User: A lysine on one of the target's strands pairs with two binder aspartates in the starting model. The target is the autoproteolytic subunit of error-prone translesion DNA polymerase V from Comamonadaceae, and the binder is a nanobody, both numbered sequentially.

Target: MYSHMQPMTPIPAATALAAPLLVQFLANQVCAGFPSPAEDLGAERLDLAALLVPNPQATFFMRASGVSMVNFGINDQDILVVNKSKRPRHGLIVVAAVDGEFTVKKLYKKLGRIKLVAGNPTYPDITPKDEQTLQIWGVVTSVIKIFPA

Starting nanobody: QVQLVESGGGVVQPGRSLRLSCAASGSISGLDDMGWYRQAPGKQRELVASIDLESGSTNYADSVKGRFTISRDNSKNTMYLQMNSLKPEDTAVYYCYAIRIKTPGEPAESNFRYWGQGTQVTVSS

This is the structural model for those sequences.
């Protein structure tokens, strides 16, 4: 046994939505570099489940490992929200396997060429050979970063 | 297994037209992309045209844009290349290809790319 220790531990797929998960969504943006004025920030309701998991039957979560995608905002141990029913298209970030070896890469698919592009220049792009198997398990639609409290 | 059979090649004069066909058979469900490459004597194989089988989106090499048109007939599992205004530099063996991007649960035995045997196109007076 085990090829599954440590590389990507799946988080269980969301089940069918029973009710919305409504949270506040404030109308004003905040500046990341400078303080925003303190003022009454108008609030709307945001359905978090609809935003992140619009199709629960087709969604799974997966933890990223390594640094090959840092230029796309994906760091080690980030949680990937993956939609397995979304059609992979050029420019999308995908969870893929080449001969059973999992990776997270950007899909390049145009002009008759297909390759998996790393988001870190120190990592090579992956071009499958004709006799290899390329699987795409899903499209990464969002990334969840959890900071220690 | 996927089999691709090209037909429609031949010898034609400059300025004339040919239509190539690529008939696909076997386990063709779920193919992602199809298209044409060509290889002239002493040169590297180059892409001519491709079609995304889901969206119908097409792409062409710059050297053939406006002259060649790729299309498909889903009822016959056949892809076509209409080649108009042929030039001597279009002389080559033309190969059909197909791409499979496997989804989980599909058969384990699948290649990423499949090729036909090729059909000769010669443009000369």
């Amino acid at each position: 046994m085990y090829s599954h220790m440590q590389p990507m531990t799946p988080i269980p797929a969301a089940t069918a939505l029973a009710a919305p998960l409504l949270v506040q969504f404030l109308a004003n943006q905040v500046c990341a570099g400078f303080p925003s004025p303190a003022e009454d920030l108008g609030a709307e309701r945001l359905d978090l489940a609809a935003l992140l998991v619009p199709n629960p039957q087709a969604t799974f979560f997966m933890r990223a490992s390594g640094v090959s995608m840092v230029n796309f905002g994906i760091n080690d141990q980030d949680i990937l929200v993956v939609n397995k029913s979304k059609r992979p298209r050029h420019g999308l970030i995908v969870v893929a396997a080449v001969d059973g070896e999992f990776t997270v890469k950007k899909l390049y698919k145009k002009l008759g060429r297909i390759k998996l592009v790393a988001g870190n220049p120190t990592y090579p792009d992956i071009t499958p050979k004709d006799e290899q198997t390329l699987q795409i398990w899903g499209v990464v639609t969002s990334v969840i970063k959890i900071f220690p409290a | 297994q996927v089999q691709l059979v090209e037909s429609g090649g031949g010898v034609v004069q400059p300025g004339r037209s040919l239509r190539l066909s690529c008939a696909a058979s076997g386990s063709i469900s779920g193919l992602d992309d199809m298209g044409w490459y060509r290889q002239a004597p002493g040169k590297q194989r180059e892409l001519v045209a491709s079609i995304d089988l889901e969206s119908g989106s097409t792409n062409y090499a710059d050297s053939v844009k406006g002259r060649f048109t790729i299309s498909r007939d889903n009822s016959k599992n056949t892809m076509y290349l209409q080649m108009n205004s042929l030039k001597p530099e279009d002389t080559a063996v033309y190969y059909c290809y197909a791409i499979r991007i496997k989804t989980p649960g599909e058969p384990a035995e699948s290649n990423f790319r499949y090729w036909g045997q090729g059909t000769q196109v010669t443009v000369s007076s």

What kind of evidence do we have?

Model: All structures and binding effects here are computed estimates that await experimental confirmation.

User: Binder Asp52 in CDR2 forms a salt bridge with that lysine, target Lys109. In CDR3, Asn111 touches target Glu131, and Arg113 pairs with target Asp130. Does D52W with N111D and R113E enhance affinity?

Model: No, predicted affinity is greatly diminished, and no reliable pose emerges. Removing two salt bridges while adding acids beside an acidic target loop probably explains it.

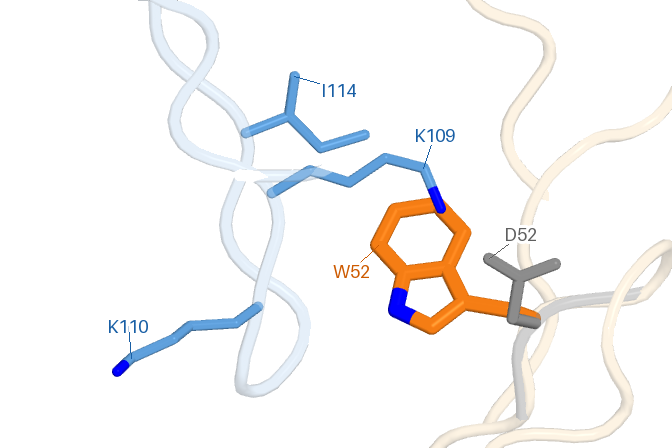
D52W is overlaid on the earlier pose near target Lys109, Lys110 and Ile114, with the old side chain gray, the new orange and target residues blue. The close-ups each come from a single predicted structure, whose polar contacts are dashed; the text goes by what most predictions agree on, which may be fewer bonds.

User: In CDR3, Lys102 lies against target Thr133 and Gln135, and Phe112 against target Ile114, Pro128 and Leu134. Up, down or flat for K102R with F112R?

Model: Far down, with no dependable placement predicted. Putting a charge into the phenylalanine's hydrophobic niche is the likelier culprit, though neither change is tested alone.

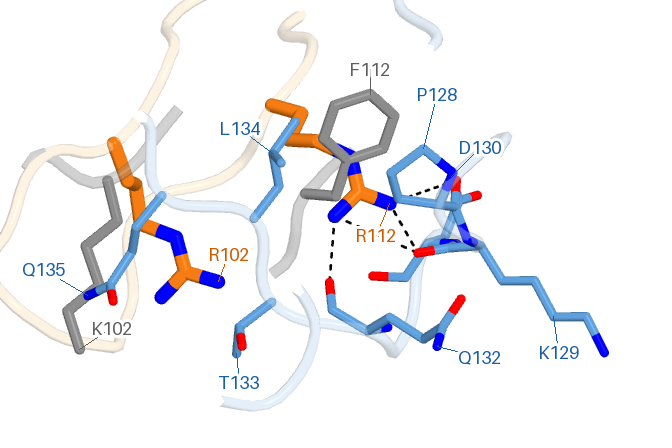
F112R and K102R appear with target Pro128, Thr133, Leu134 and Gln135.

User: CDR2 Ser50 grazes target Leu111 and Gly112, while CDR3 Ile99 rests on target Ile114. Is binding better or worse after S50G and I99R?

Model: Much worse, apparently, as the prediction settles on no clear pose. Arginine may fit poorly against a hydrophobic residue flanked by target Lys109 and Arg113.

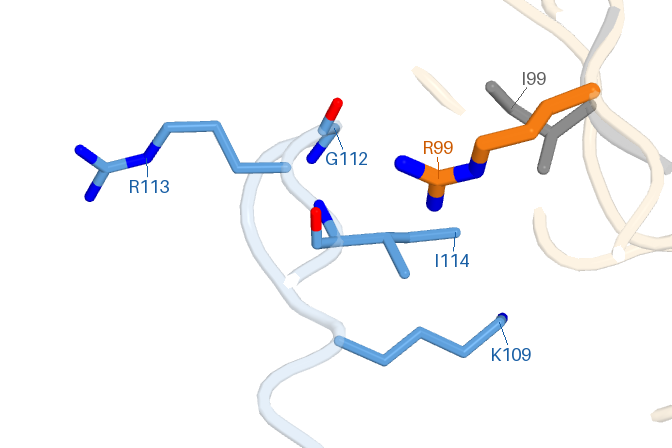
I99R is overlaid on the earlier pose beside target Lys109, Arg113 and Ile114.

User: CDR1 Asp32 only brushes target Arg87 and Lys109, and binder Asn111 touches target Glu131. Would D32N with N111K raise or lower binding?

Model: Raise it, by prediction, so this variant becomes the parent sequence. Both new side chains make only glancing contacts: Asn32 with target Lys109, and Lys111 with target Asp130, Glu131 and Gln132. A positive charge near that acidic loop plausibly helps.

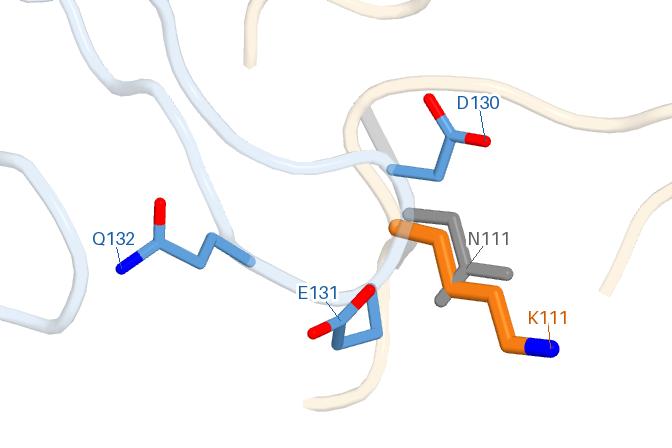
N111K is shown beside target Asp130, Glu131 and Gln132.

User: CDR2 Asn59 touches target Leu111 and hydrogen-bonds to its backbone, and binder Ile99 meets target Ile114. Is N59K with I99T a gain, a loss or neutral?

Model: A predicted loss. Lys59 keeps the contact but drops the hydrogen bond, and the smaller, more polar Thr99 scarcely reaches target Ile114. Either could be responsible.

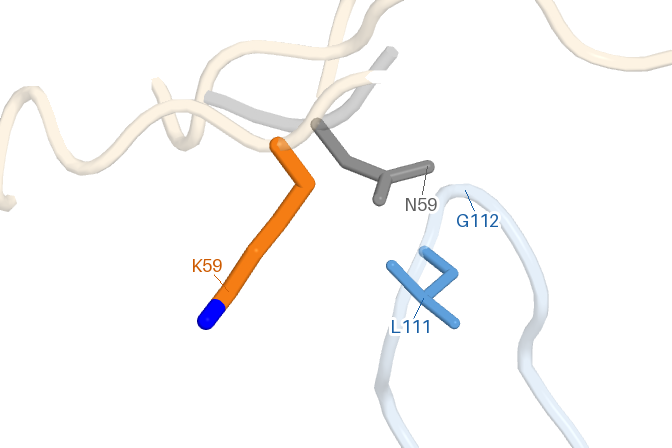
N59K is shown with target Leu111 and Gly112.

User: In CDR3, Ile101 contacts target Leu134 and Ile136, and Pro104 skims target Gln135 and Ile136. Does I101L with P104I improve on the parent sequence?

Model: No, predicted affinity is comparable. Leu101 now meets target Pro88, Lys109, Ile114 and Ile136. Ile104 reaches target Lys84 and Trp137 and forms a backbone bond with Ile136. Binder residues 102 and 112 lose backbone bonds, perhaps cancelling the benefit.

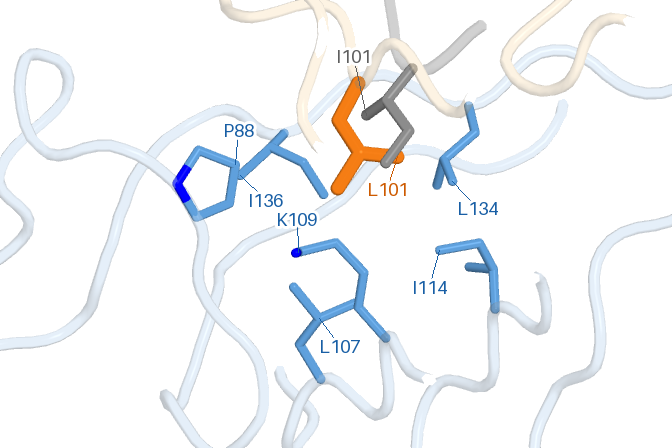
I101L is shown among target Pro88, Lys109, Ile114, Leu134 and Ile136.

User: CDR1 Asp33 forms a salt bridge with target Lys109. Binder Lys102 lies on target Thr133 and Gln135, pairing its backbone with Leu134 and Ile136. Which way do D33Q and K102L move binding?

Model: Up, in the model, and both changes join the parent sequence. Leu102 keeps the lysine's contacts, while Gln33 trades the salt bridge for contact with target Gly112. Binder Asn32 now hydrogen-bonds to target Lys109, and binder Thr103 to target Gln135, which may more than compensate.

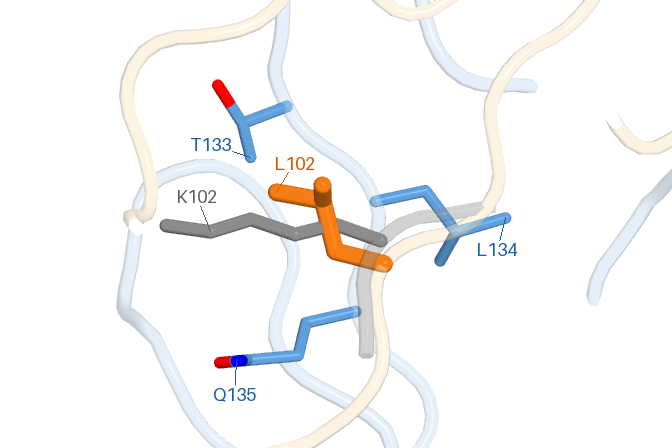
K102L is shown along target Thr133, Leu134 and Gln135.

User: Binder Pro104 rests on target Trp137, and binder Arg113 holds target Asp130 through a salt bridge and a backbone bond. Better or worse after P104F and R113K?

Model: Neither, predicted binding is similar. Phe104 adds contacts with target Phe60 and Lys84 and a backbone bond to Ile136. Lys113 keeps its backbone bond but loses the salt bridge, so the effects may offset each other.

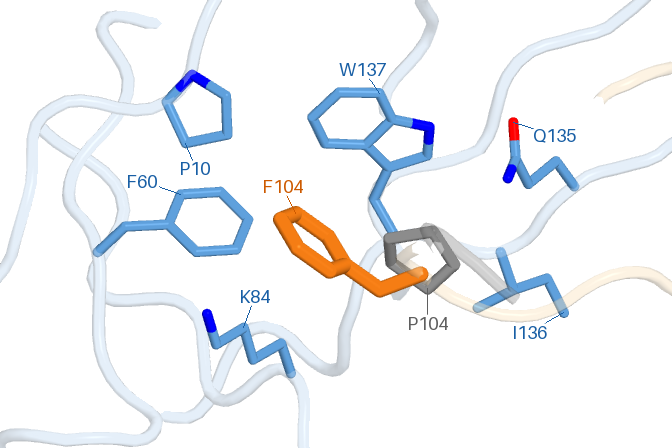
P104F is shown near target Phe60, Lys84, Ile136 and Trp137.

User: Binder Ser50 just reaches target Gly112, and binder Leu102 runs along target Thr133 to Ile136. Would S50E with L102I raise or lower binding?

Model: Lower it sharply, the prediction says. Ile102 preserves the leucine's contacts, and Glu50 hydrogen-bonds to the backbone of target Leu111 and Gly112. However, binder Asn59 and Thr103 lose hydrogen bonds, and Gln33 loses its contact. The larger glutamate may displace its neighbours.

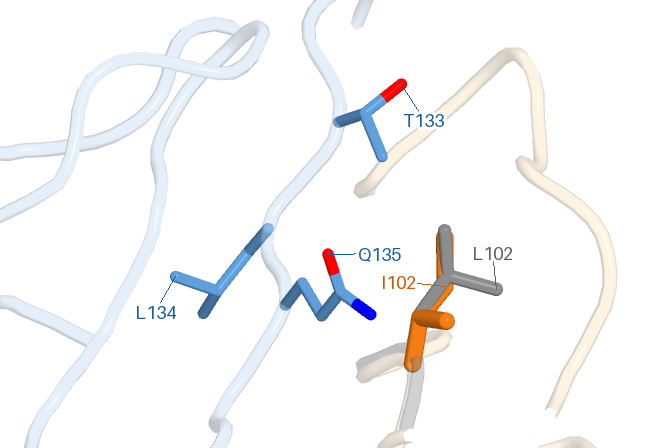
L102I is shown beside target Thr133, Leu134 and Gln135.

User: Binder Leu102 touches target Thr133 and Gln135, and its neighbour Thr103 hydrogen-bonds to that glutamine. How would you label L102S with T103S?

Model: Neutral, as computed. Ser103 loses the hydrogen bond, but Ser102 still touches target Gln135 and pairs with the backbone of Leu134 and Ile136. That pairing seems not to need a large side chain.

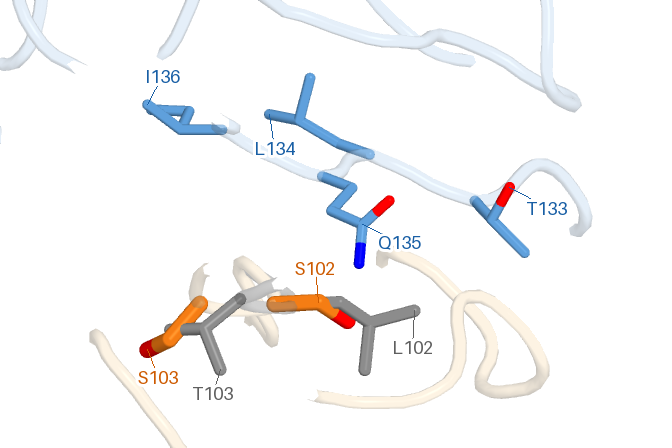
L102S and T103S are shown along target Thr133 to Ile136.

User: Binder Gln33 touches target Gly112, CDR2 Glu54 bridges to target Arg87 and Lys109, and CDR3 Ala108 grazes target Thr133. Do Q33Y, E54Y and A108Q enhance affinity?

Model: No, it is predicted to be comparable. Tyr33 spreads from target Lys109 to Ile114, hydrogen-bonding to the Lys110 backbone, while Gln108 adds little. Tyr54 leans on target Arg87 without the salt bridges, so added surface may merely replace lost charge pairing.

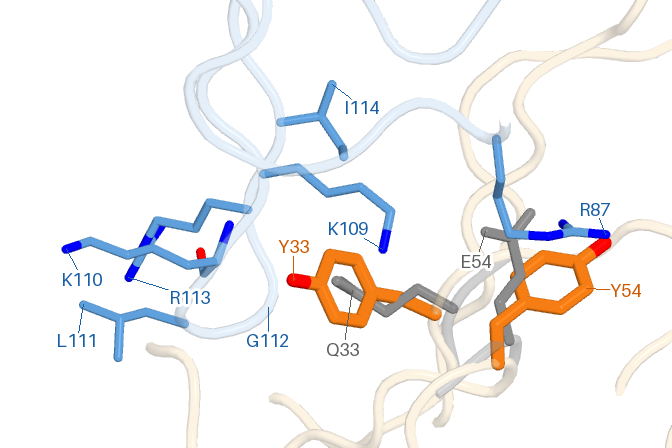
Q33Y and E54Y are shown with target Arg87, Lys109, Lys110 and Ile114.

User: Binder Asn59 bonds to the backbone of target Leu111, and binder Phe112 nestles among target Ile114, Pro128 and Leu134. Up, down or flat for N59D with F112E?

Model: Steeply down in the prediction, with no trustworthy pose. Aspartate cannot donate asparagine's hydrogen bond, and glutamate brings charge into a hydrophobic niche near target Asp130. With the arginine variant, this suggests that either charge is unwelcome at binder position 112.

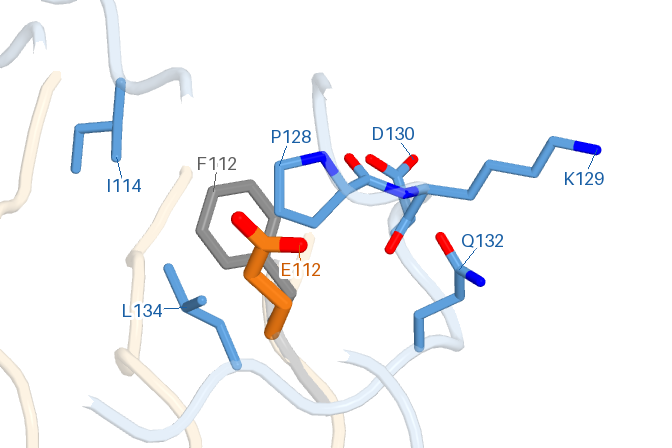
F112E is overlaid on the earlier pose among target Ile114, Pro128, Asp130 and Leu134.

User: Binder Lys111 now forms a salt bridge with target Glu131, and Phe112 occupies that same niche. Better or worse after K111R and F112Y?

Model: Neither, modelled binding is similar. Arg111 touches target Glu131 without the salt bridge. Tyr112 leaves target Ile114 but keeps Pro128, Leu134 and the backbone bonds to Asp130 and Gln132, so an aromatic ring probably suffices.

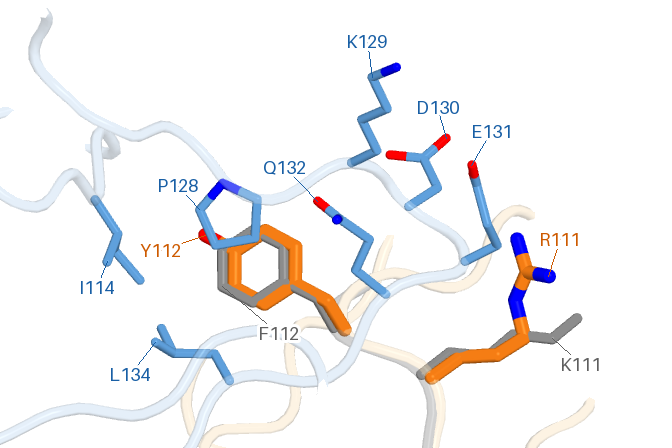
F112Y and K111R are shown with target Pro128, Glu131 and Leu134.

User: In CDR3, Ala108 brushes target Thr133, Ser110 hydrogen-bonds to it, and Phe112 sits on target Ile114, Pro128 and Leu134. Would A108L, S110G and F112Y raise or lower binding?

Model: Raise it, by the computed estimate, and all three enter the parent sequence. Leu108 lies against target Gln135, Gly110 gives up the hydrogen bond, and Tyr112 sits as in the previous variant. Extra packing or a freer loop could help, but no change is isolated.

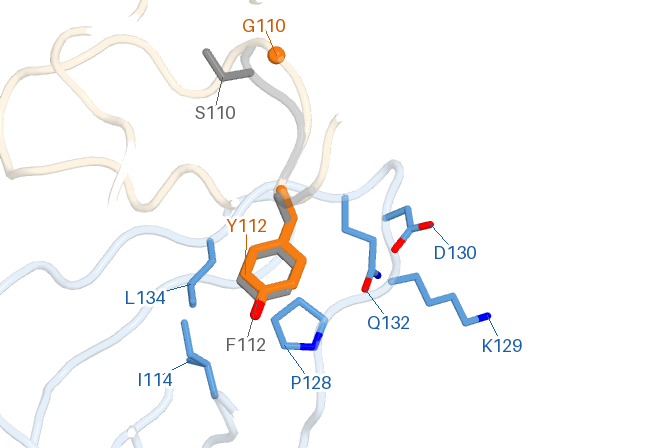
F112Y and S110G are shown near target Pro128, Asp130, Gln132 and Leu134.

User: Binder Ile99 now only grazes target Ile114, Pro104 touches target Lys84 and Trp137, and Lys111 touches target Glu131. Gain, loss or neutral for I99W, P104A and K111S?

Model: A modelled loss. Ala104 and Ser111 keep those contacts, and Trp99 reaches target Lys109, Gly112, Arg113 and Ile114. Yet binder Asn32, Gln33 and Asn59 lose interactions, perhaps because the bulky ring shifts the nanobody. Removing the charge at binder position 111 may also cost something.

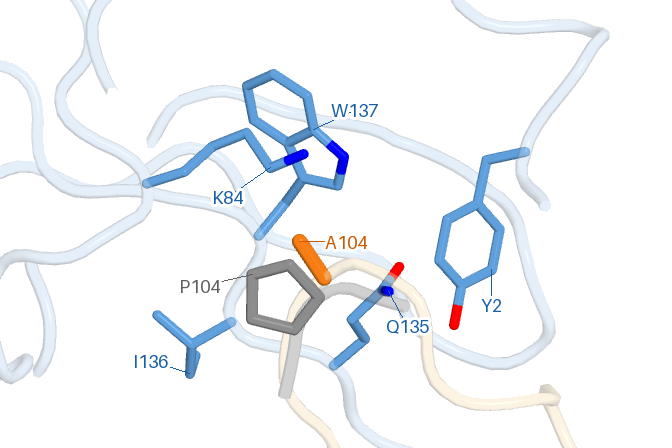
P104A is shown near target Lys84, Ile136 and Trp137.

User: In CDR3, Thr103 makes a backbone hydrogen bond with target Gln135, and Glu109 hardly touches target Thr133. Does T103D with E109D enhance affinity?

Model: No, expected affinity is comparable. Asp103 retains the bond and Asp109 stays peripheral, so these side chains probably contribute little.

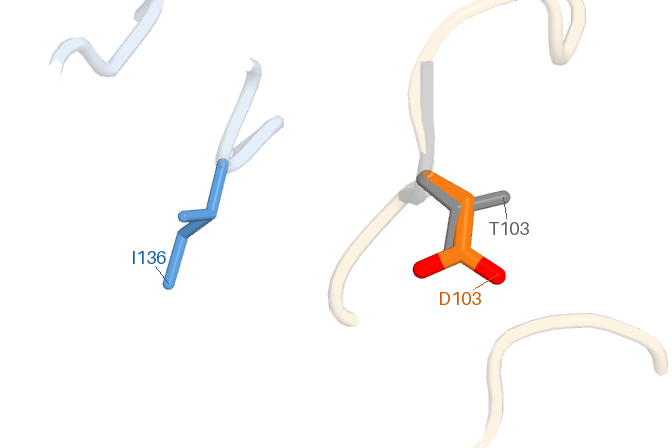
T103D is shown beside target Ile136.

User: Which design comes out best, and what does this target want?

Model: The best carries D32N, D33Q, K102L, A108L, S110G, N111K and F112Y. It has a confidently modelled interface and is predicted to bind far better than the start.

Final nanobody: QVQLVESGGGVVQPGRSLRLSCAASGSISGLNQMGWYRQAPGKQRELVASIDLESGSTNYADSVKGRFTISRDNSKNTMYLQMNSLKPEDTAVYYCYAIRILTPGEPLEGKYRYWGQGTQVTVSS

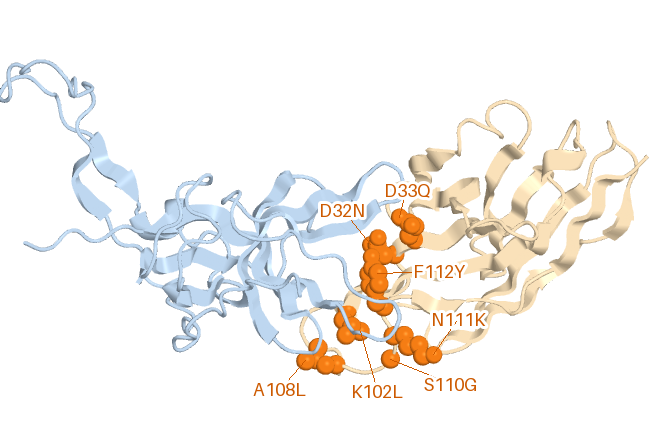
The final complex shows the target in pale blue, the binder in pale orange and the changed side chains as orange spheres.

The predictions favor a CDR3 whose residue 102 pairs with the backbone of target Leu134 and Ile136, supported by an aliphatic side chain at binder 101 and an aromatic ring at binder 112 against target Pro128 and Leu134. Basic residues at binder 111 and 113 suit target Glu131 and Asp130, while acids at binder 52 and 54 suit target Lys109 and Arg87. Neutral amides serve at binder 32 and 33, as does Asn59 against the backbone of target Leu111. Binder positions 103 and 104 appear tolerant.

Because changes come in groups, individual blame is uncertain. Still, the predictions argue against charge at binder 112, acids facing target Asp130 and Glu131, and replacing binder Ser50, Asp52, Asn59 or Ile99. They also disfavor new contacts that come at the expense of existing hydrogen bonds around target Lys109 and Leu111.